The target was a DUF4268 domain-containing protein from Flavobacteriales.

Target sequence: MWLEEFKDWIIVNYPILKEDIRQSPREIAKQSIVIDFENDFEIKRFTVWDDFSCVYESIIIETEKINVLKRQEFKSIEELKVIFDYFYNN

Starting nanobody, numbered sequentially: QVQLVESGGGLVQAGGSLRLSCAASRSGFRLFIMGWYRQAPGKQRELVADIWRRGRTNYADSVKGRFTIARDNAKNTAYLQMNSLKPEDTAVYYCNALILRNRLERLWGQGTQVTVSS

Computed backbone of the complex, before any changes:
């Protein structure tokens, strides 16, 4: 499925995240992938579901307050990649 | 609920060593930062050392070169090796962790008394 293709794309393009990918149990009907990562200033989470939706959030380490929390829908894996690239780098 | 289980501490003579341990009791979260704060009677709580999941460490100036923090990510456990202990290291030592489960949470242990006799 395209969700597995996205996971593989993350591993190829962001290999430092390989061990930070969590996938839903296979018995759950609504499949998802969660990716947790950080830089020196923020802790970030990107969640994507097989219904073509994602949520991304970041929290400032110093204040422990939410900086970003957004839900977004997409129409293709290519759009998802663009969303992730932007969130990872910003 | 995630809980911090602390061990170690006690009474030791100056120049001696102690090792503190702190383990997160459950799974299903990402453990970003783990460390110790200490509080001596009549003083404010201060950071002793912390360690980030990718290996970054920070130490208070007063313990640099004497204390070493390490973590075992597989066990969600941190260790504080305290060498060359001085009477001024006497305090209650509190394990602290910054975790992400559904939201970012800061957890505190119950505290462990460390007493260094001269």
């Amino acid at each position: 499925m395209w969700l597995e293709e996205f996971k593989d794309w993350i591993i190829v393009n962001y290999p430092i995240l390989k061990e930070d990918i969590r996938q839903s149990p296979r018995e759950i009907a609504k499949q998802s992938i969660v990716i947790d990562f950080e830089n020196d200033f923020e802790i970030k989470r990107f969640t994507v579901w097989d219904d073509f939706s994602c949520v991304y959030e970041s929290i400032i380490i110093e204040t422990e307050k939410i900086n970003v929390l957004k839900r977004q829908e997409f129409k293709s894996i290519e759009e998802l990649k663009v969303i992730f690239d932007y969130f990872y780098n910003n | 609920q995630v809980q911090l289980v602390e061990s170690g501490g006690g009474l030791v003579q100056a120049g001696g060593s102690l090792r503190l341990s702190c383990a997160a009791s459950r799974s299903g979260f990402r453990l970003f930062i783990m460390g110790w704060y200490r509080q001596a009677p009549g003083k404010q709580r201060e950071l002793v050392a912390d360690i980030w999941r990718r290996g970054r460490t920070n130490y208070a100036d007063s313990v640099k070169g004497r204390f070493t923090i390490a973590r075992d990510n597989a066990k969600n456990t941190a260790y504080l090796q305290m060498n060359s202990l001085k009477p001024e290291d006497t305090a209650v030592y509190y394990c602290n962790a910054l975790i992400l489960r559904n939201r970012l949470e800061r957890l505190w242990g119950q505290g462990t008394q460390v007493t260094v006799s001269s």

All structures and effects described here came from a prediction model, and no binding was measured.

## Step 1: R54->H and R101->G

With R54->H in CDR2 and R101->G in CDR3, predicted binding was essentially unchanged, and the starting design remained the parent sequence. The binder's R54 had rested against the target's I16 and formed salt bridges with its D20 and E38, whereas histidine only grazed E38. G101 kept the backbone hydrogen bond to the target's R45, an interaction that needs no side chain. The even result suggested that neither arginine was essential, although other contacts shifted too.

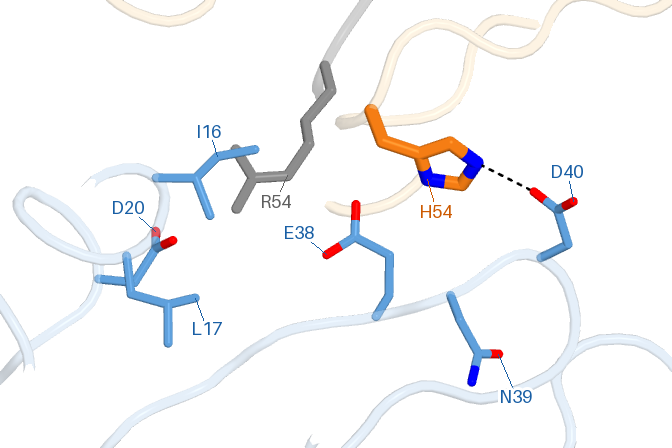
R54->H near the target's I16, D20 and E38, with the old side chain gray, the new one orange and target residues blue. Here and below, any dashes link polar atoms that lie close in one sampled model; a bond that most other predictions lack is treated as absent in the text.

## Step 2: L100->T and R106->G

The CDR3 swaps L100->T and R106->G gave a poorer predicted binder and were dropped. The binder's L100 had lain against the target's R45, and R106 had made a salt bridge with the target's E64. The model could not place the variant reliably. Either the loss of leucine's nonpolar surface or the loss of the charge pair could have been responsible.

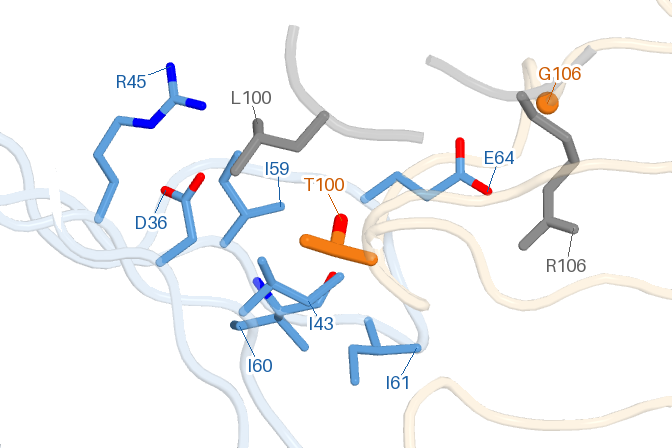
Overlay of L100->T and R106->G near the target's R45, I59 and E64.

## Step 3: R30->Y and R53->H

Together, R30->Y in CDR1 and R53->H in CDR2 were predicted to boost binding, and the variant became the parent sequence. The binder's R30 had paired with the target's D20 but also sat near its like-charged R22. Tyrosine instead lay against the target's D36, F37 and I43 and hydrogen-bonded to E38. At binder position 53, salt bridges to the target's D20 and E38 gave way to a hydrogen bond with D20. Aromatic packing and relief from repulsion may have outweighed the lost charge pairs, but neither swap was tested alone.

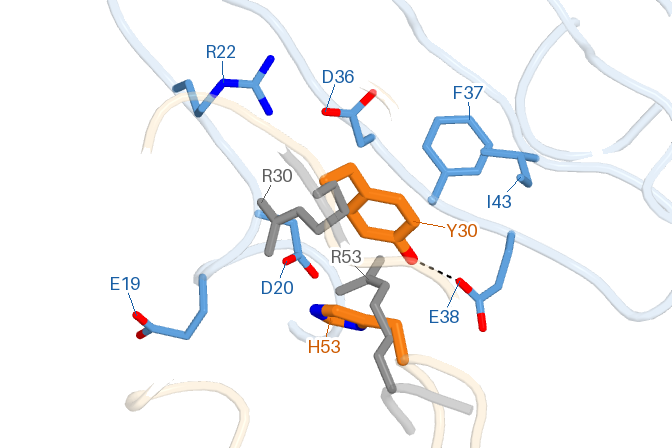
R30->Y and R53->H among the target's D20, R22, D36, F37, E38 and I43.

## Step 4: F32->Y

F32->Y in CDR1 made the nanobody less likely to bind, by the model, and was not kept. The binder's F32 had nestled against the target's E38, I43 and I61, but with tyrosine the binding position became uncertain. Since the only addition was a hydroxyl group, this partly nonpolar site probably had little room for a larger or more polar ring.

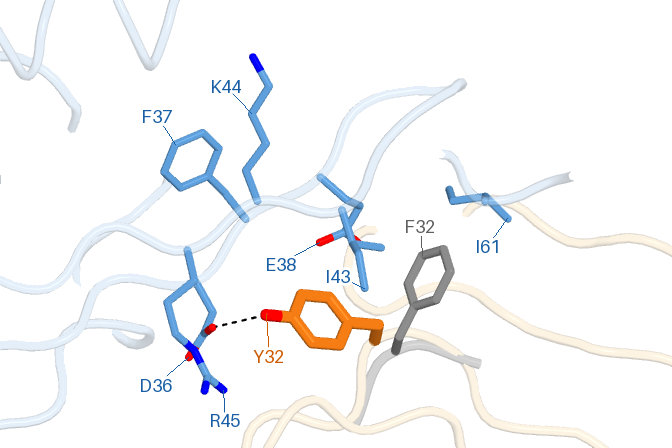
F32->Y beside the target's E38, I43 and I61.

## Step 5: G28->D and H53->W

A variant carrying G28->D in CDR1 and H53->W in CDR2 was expected to be a much weaker binder, so the parent sequence stood. The binder's G28 had only brushed the target's R22, while H53 had hydrogen-bonded to the target's D20. No dependable complex emerged. The bulky tryptophan may have disrupted that bond, but replacing a flexible glycine could also have altered CDR1.

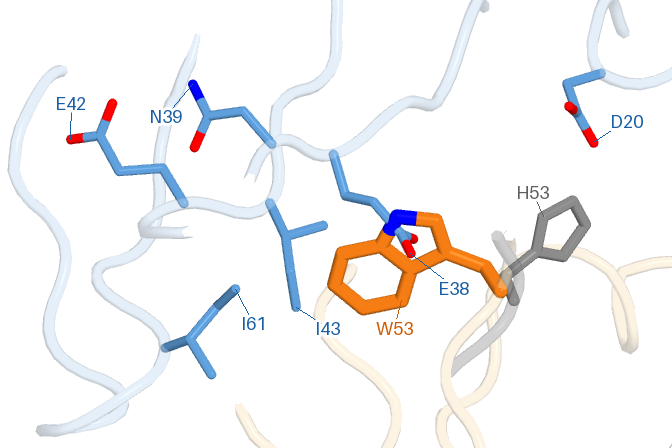
Overlay of H53->W near the target's D20 and E38.

## Step 6: F29->I and R54->K

Combining F29->I in CDR1 with R54->K in CDR2 was predicted to diminish binding, and both were discarded. The binder's F29 had had marginal contact with the target's R22, and isoleucine made no consistent contact. Lysine kept the backbone hydrogen bond to the target's E38 but exchanged arginine's salt bridges with E38 and D40 for one with D20. The binder's Y30 and F32 also gained some contacts while losing the target's I43 and I61, respectively. Conserving the charge had evidently not conserved the interface, though either swap could have caused the decline.

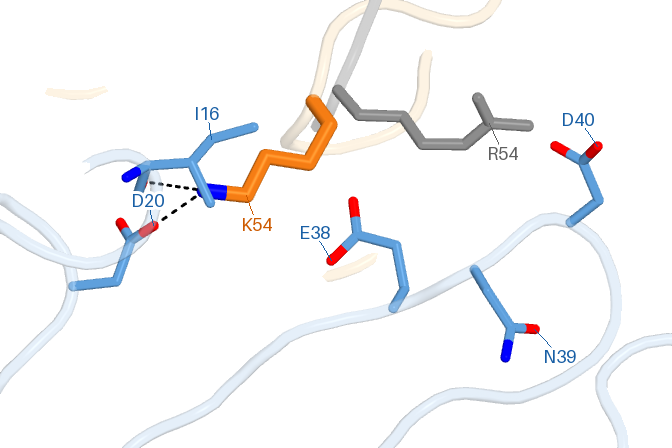
R54->K near the target's D20, E38 and D40.

## Step 7: R54->M

On its own, R54->M in CDR2 produced a better predicted binder, which became the parent sequence. Methionine gave up the salt bridges to the target's E38 and D40, lay against its F37 and E38, and preserved the backbone hydrogen bond to E38. The binder's W52 and H53 also gained packing against the target's E38 and D20, respectively. Exposed salt bridges often contribute little because water competes for both partners, so a flexible nonpolar chain plausibly served better, even among acidic residues.

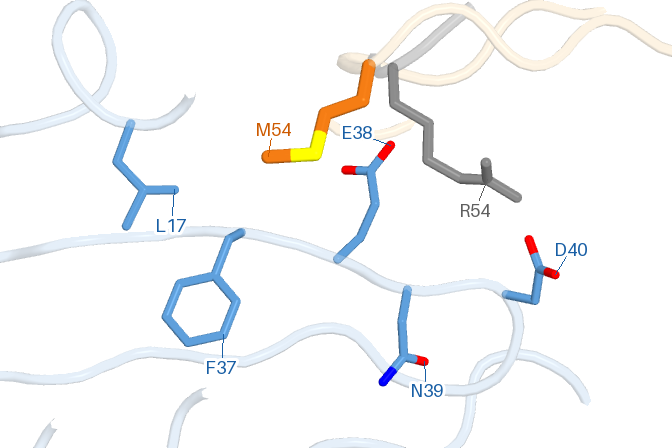
R54->M beside the target's F37, E38 and D40.

## Step 8: G28->N

After G28->N in CDR1, the nanobody was far less likely to bind, by the model, and the swap was rejected. Asparagine, like glycine, made only glancing contact with the target's R22, so the contacts did not explain the drop.

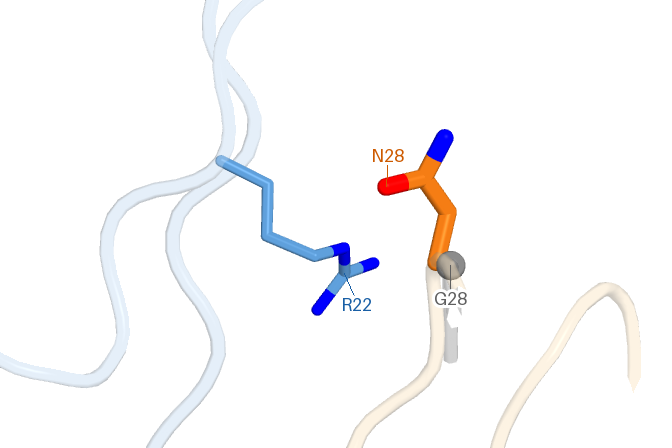
G28->N near the target's R22.

## Step 9: L104->F

The CDR3 swap L104->F yielded a much poorer predicted binder and was left behind. Phenylalanine touched the same target residues as leucine had: I43, I59 and E64. Elsewhere, the binder's W52 lost contact with the target's E38, while Y30 gained contact with the target's D20. These small shifts did not clearly account for the result, but a rigid ring may have fitted against the isoleucines less well than leucine did.

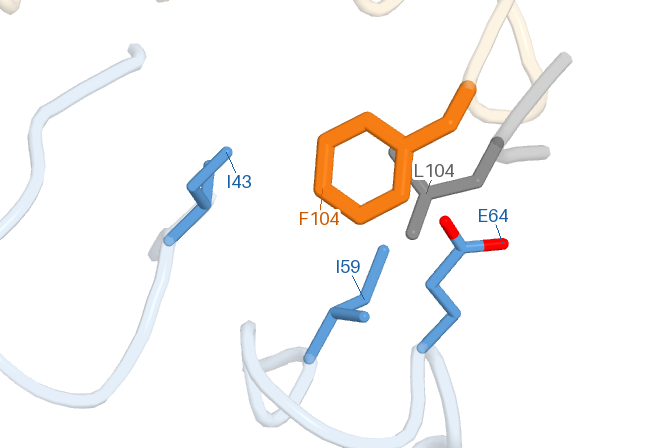
L104->F against the target's I43, I59 and E64.

## Step 10: G28->D and R101->A

G28->D in CDR1, paired with R101->A in CDR3, was predicted to diminish binding sharply, and neither was retained. The model found no convincing arrangement for the complex. The binder's R101 had held the target's R45 through a backbone hydrogen bond, which even glycine had maintained in step 1. That cast suspicion on the aspartate, shared with step 5, without proving it responsible.

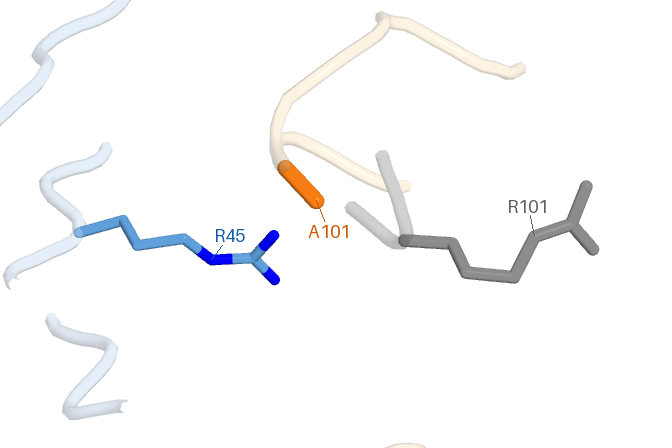
Overlay of R101->A near the target's R45.

## Step 11: G28->W and W52->D

With G28->W in CDR1 and W52->D in CDR2, the design was expected to be a far weaker binder, leaving the parent sequence in place. The binder's W52 had covered the target's E38, D40 and I61, and the variant could not be positioned with confidence. Aspartate removed a broad ring and would have brought negative charge close to acidic residues. That was a plausible cause, although the large new side chain at binder position 28 may have contributed.

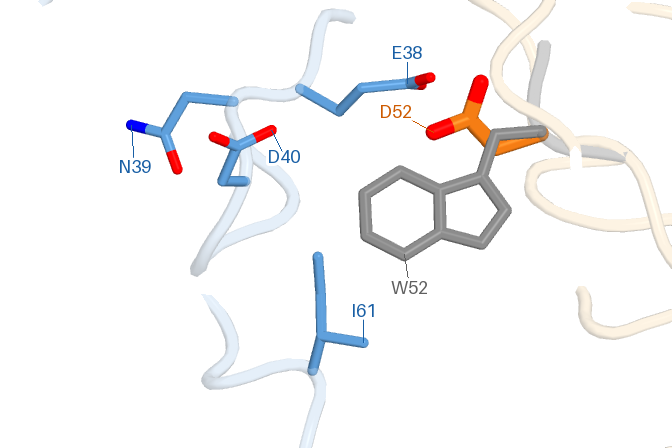
Overlay of W52->D near the target's E38, D40 and I61.

## Step 12: G28->E and I33->S

The CDR1 swaps G28->E and I33->S gave a much better predicted binder and were adopted into the parent sequence. E28 only skimmed the target's R22, as glycine had, and binder position 33 made no stable contact before or after. The differences lay nearby: the binder's Y30, F32 and W52 gained the target's D20, D36 and I43, respectively, while losing its I43, I61 and D40.

An indirect change in how the loops sat was therefore possible, but the contacts did not explain the size of the gain. Other replacements of G28 had appeared only in poorer variants, and neither of these swaps could be credited alone.

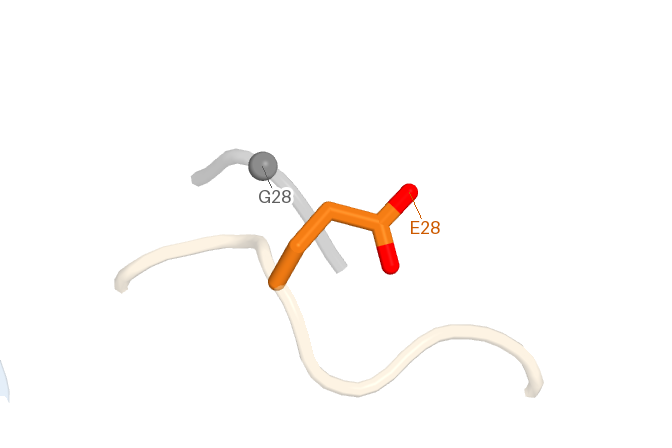
Overlay of G28->E, with no target residue close enough to be drawn.

## Step 13: Y30->F and F32->W

Making Y30->F and F32->W together in CDR1 left the nanobody much less likely to bind, by the model, so neither was kept. The binder's Y30 had touched the target's D20, D36 and F37 and hydrogen-bonded to E38, while F32 had rested on the target's D36, E38 and I43. The variant had no reliable placement. Loss of the tyrosine hydroxyl, crowding by tryptophan, or both could have explained this.

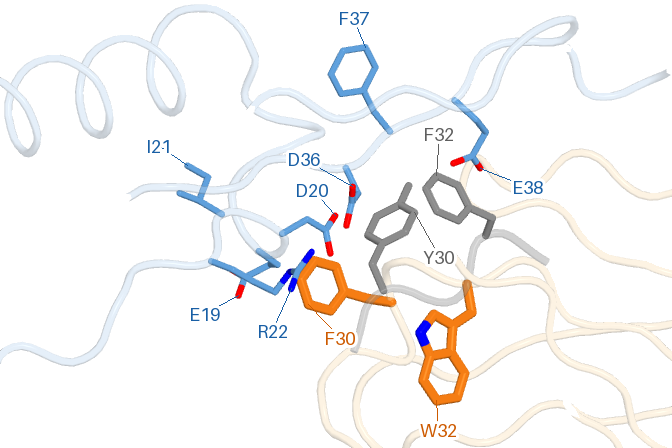
Overlay of Y30->F and F32->W near the target's D20, D36, F37 and E38.

## Step 14: F32->L

F32->L in CDR1 was predicted to diminish binding greatly and was set aside. With leucine replacing the ring that had lain on the target's D36, E38 and I43, the model no longer settled on a binding position. Taken with step 4, this suggested that the site needed phenylalanine's particular size and flat shape as well as its nonpolar character.

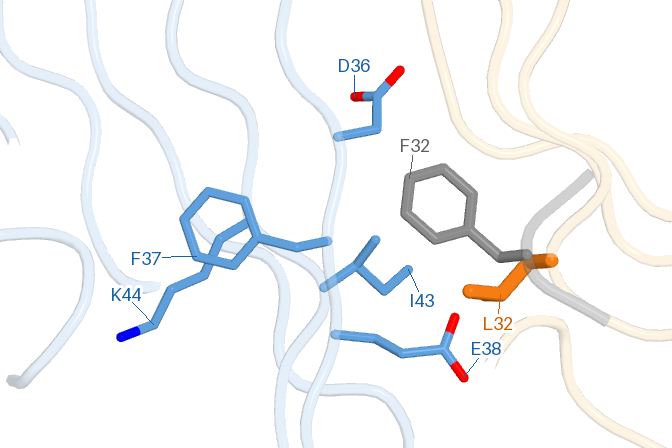
F32->L beside the target's D36, E38 and I43.

## Step 15: Y30->P and F32->S

The CDR1 pair Y30->P and F32->S made a far poorer predicted binder, and the parent sequence was retained. Both rings that had covered the target's strand around D36, F37 and E38 were gone, and no trustworthy complex was found. Serine offered little packing surface, and proline may additionally have distorted the loop.

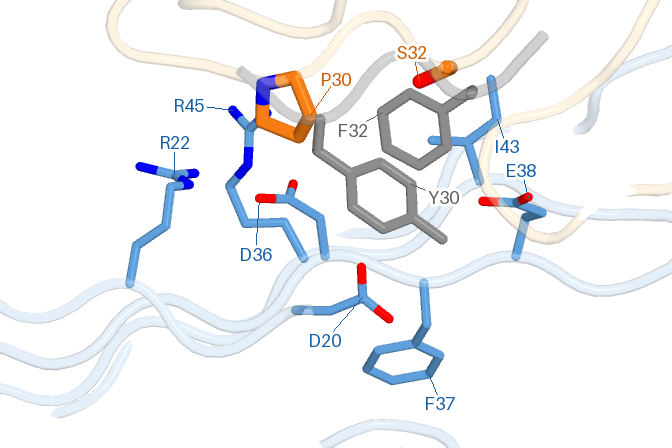
Y30->P and F32->S near the target's D36, F37, E38 and I43.

## Step 16: H53->T

With H53->T in CDR2, the nanobody was expected to be a much weaker binder, and the swap was discarded. The binder's H53 had made a hydrogen bond to the target's D20 and a backbone hydrogen bond to its E38. The variant's placement was uncertain. Threonine can also hydrogen-bond, but its short, branched side chain may have been unable to reach D20.

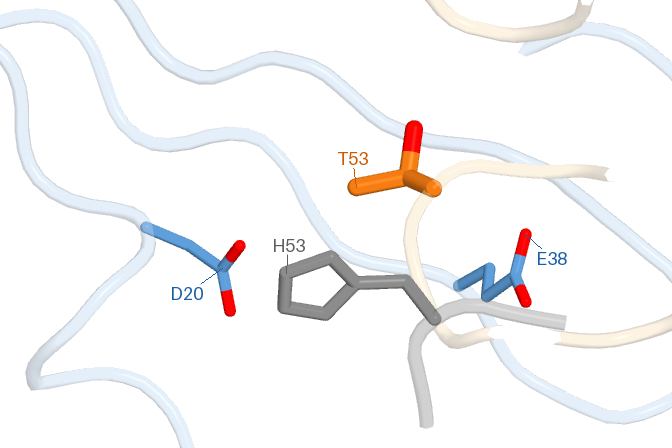
H53->T near the target's D20 and E38.

## The resulting design

The best design came from step 12 and carried G28->E, R30->Y, I33->S, R53->H and R54->M. It was a far better predicted binder than the starting nanobody, with a confidently modelled interface.

Final sequence: QVQLVESGGGLVQAGGSLRLSCAASRSEFYLFSMGWYRQAPGKQRELVADIWHMGRTNYADSVKGRFTIARDNAKNTAYLQMNSLKPEDTAVYYCNALILRNRLERLWGQGTQVTVSS

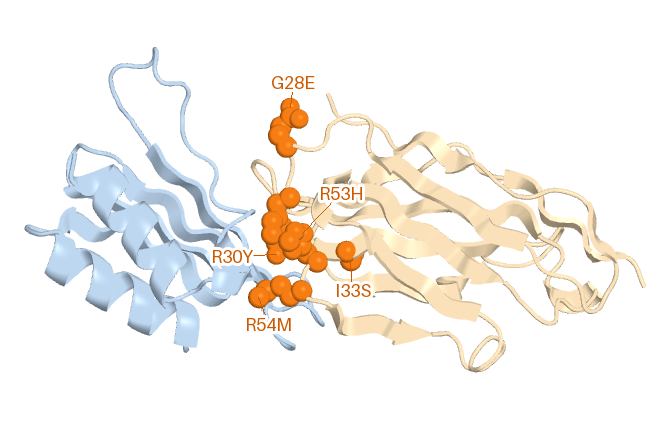
The whole final complex, with the target pale blue, the binder pale orange and side chains that differ from the start as orange spheres.

## What the target wanted from a binder

The predictions favored aromatic and nonpolar packing around the target's D36, F37, E38 and I43, supported by hydrogen bonds. In CDR1, that meant phenylalanine at position 32 and tyrosine at 30, bonded to the target's E38. In CDR2, it meant tryptophan at 52 over the target's I43 and I61, histidine at 53 reaching its D20, and methionine at 54 against its I16, F37 and E38. Single swaps directly supported F32, H53 and M54, whereas the evidence for Y30 and W52 came from paired swaps. The binder's E28 and S33 were favored as a pair despite making almost no contact.

In CDR3, the model preferred leucine to phenylalanine at 104, against the target's I43 and I59. The binder's L100 and R101 held the target's R45 through backbone hydrogen bonds, and R106 paired with the target's E64, although none of these was tested alone.

The predictions argued against replacing the binder's F32, shortening H53 to threonine, putting asparagine at 28 and, less certainly, putting aspartate at 28 or 52. They also cautioned against matching every acidic target residue with an arginine, since the best design had given up three of them.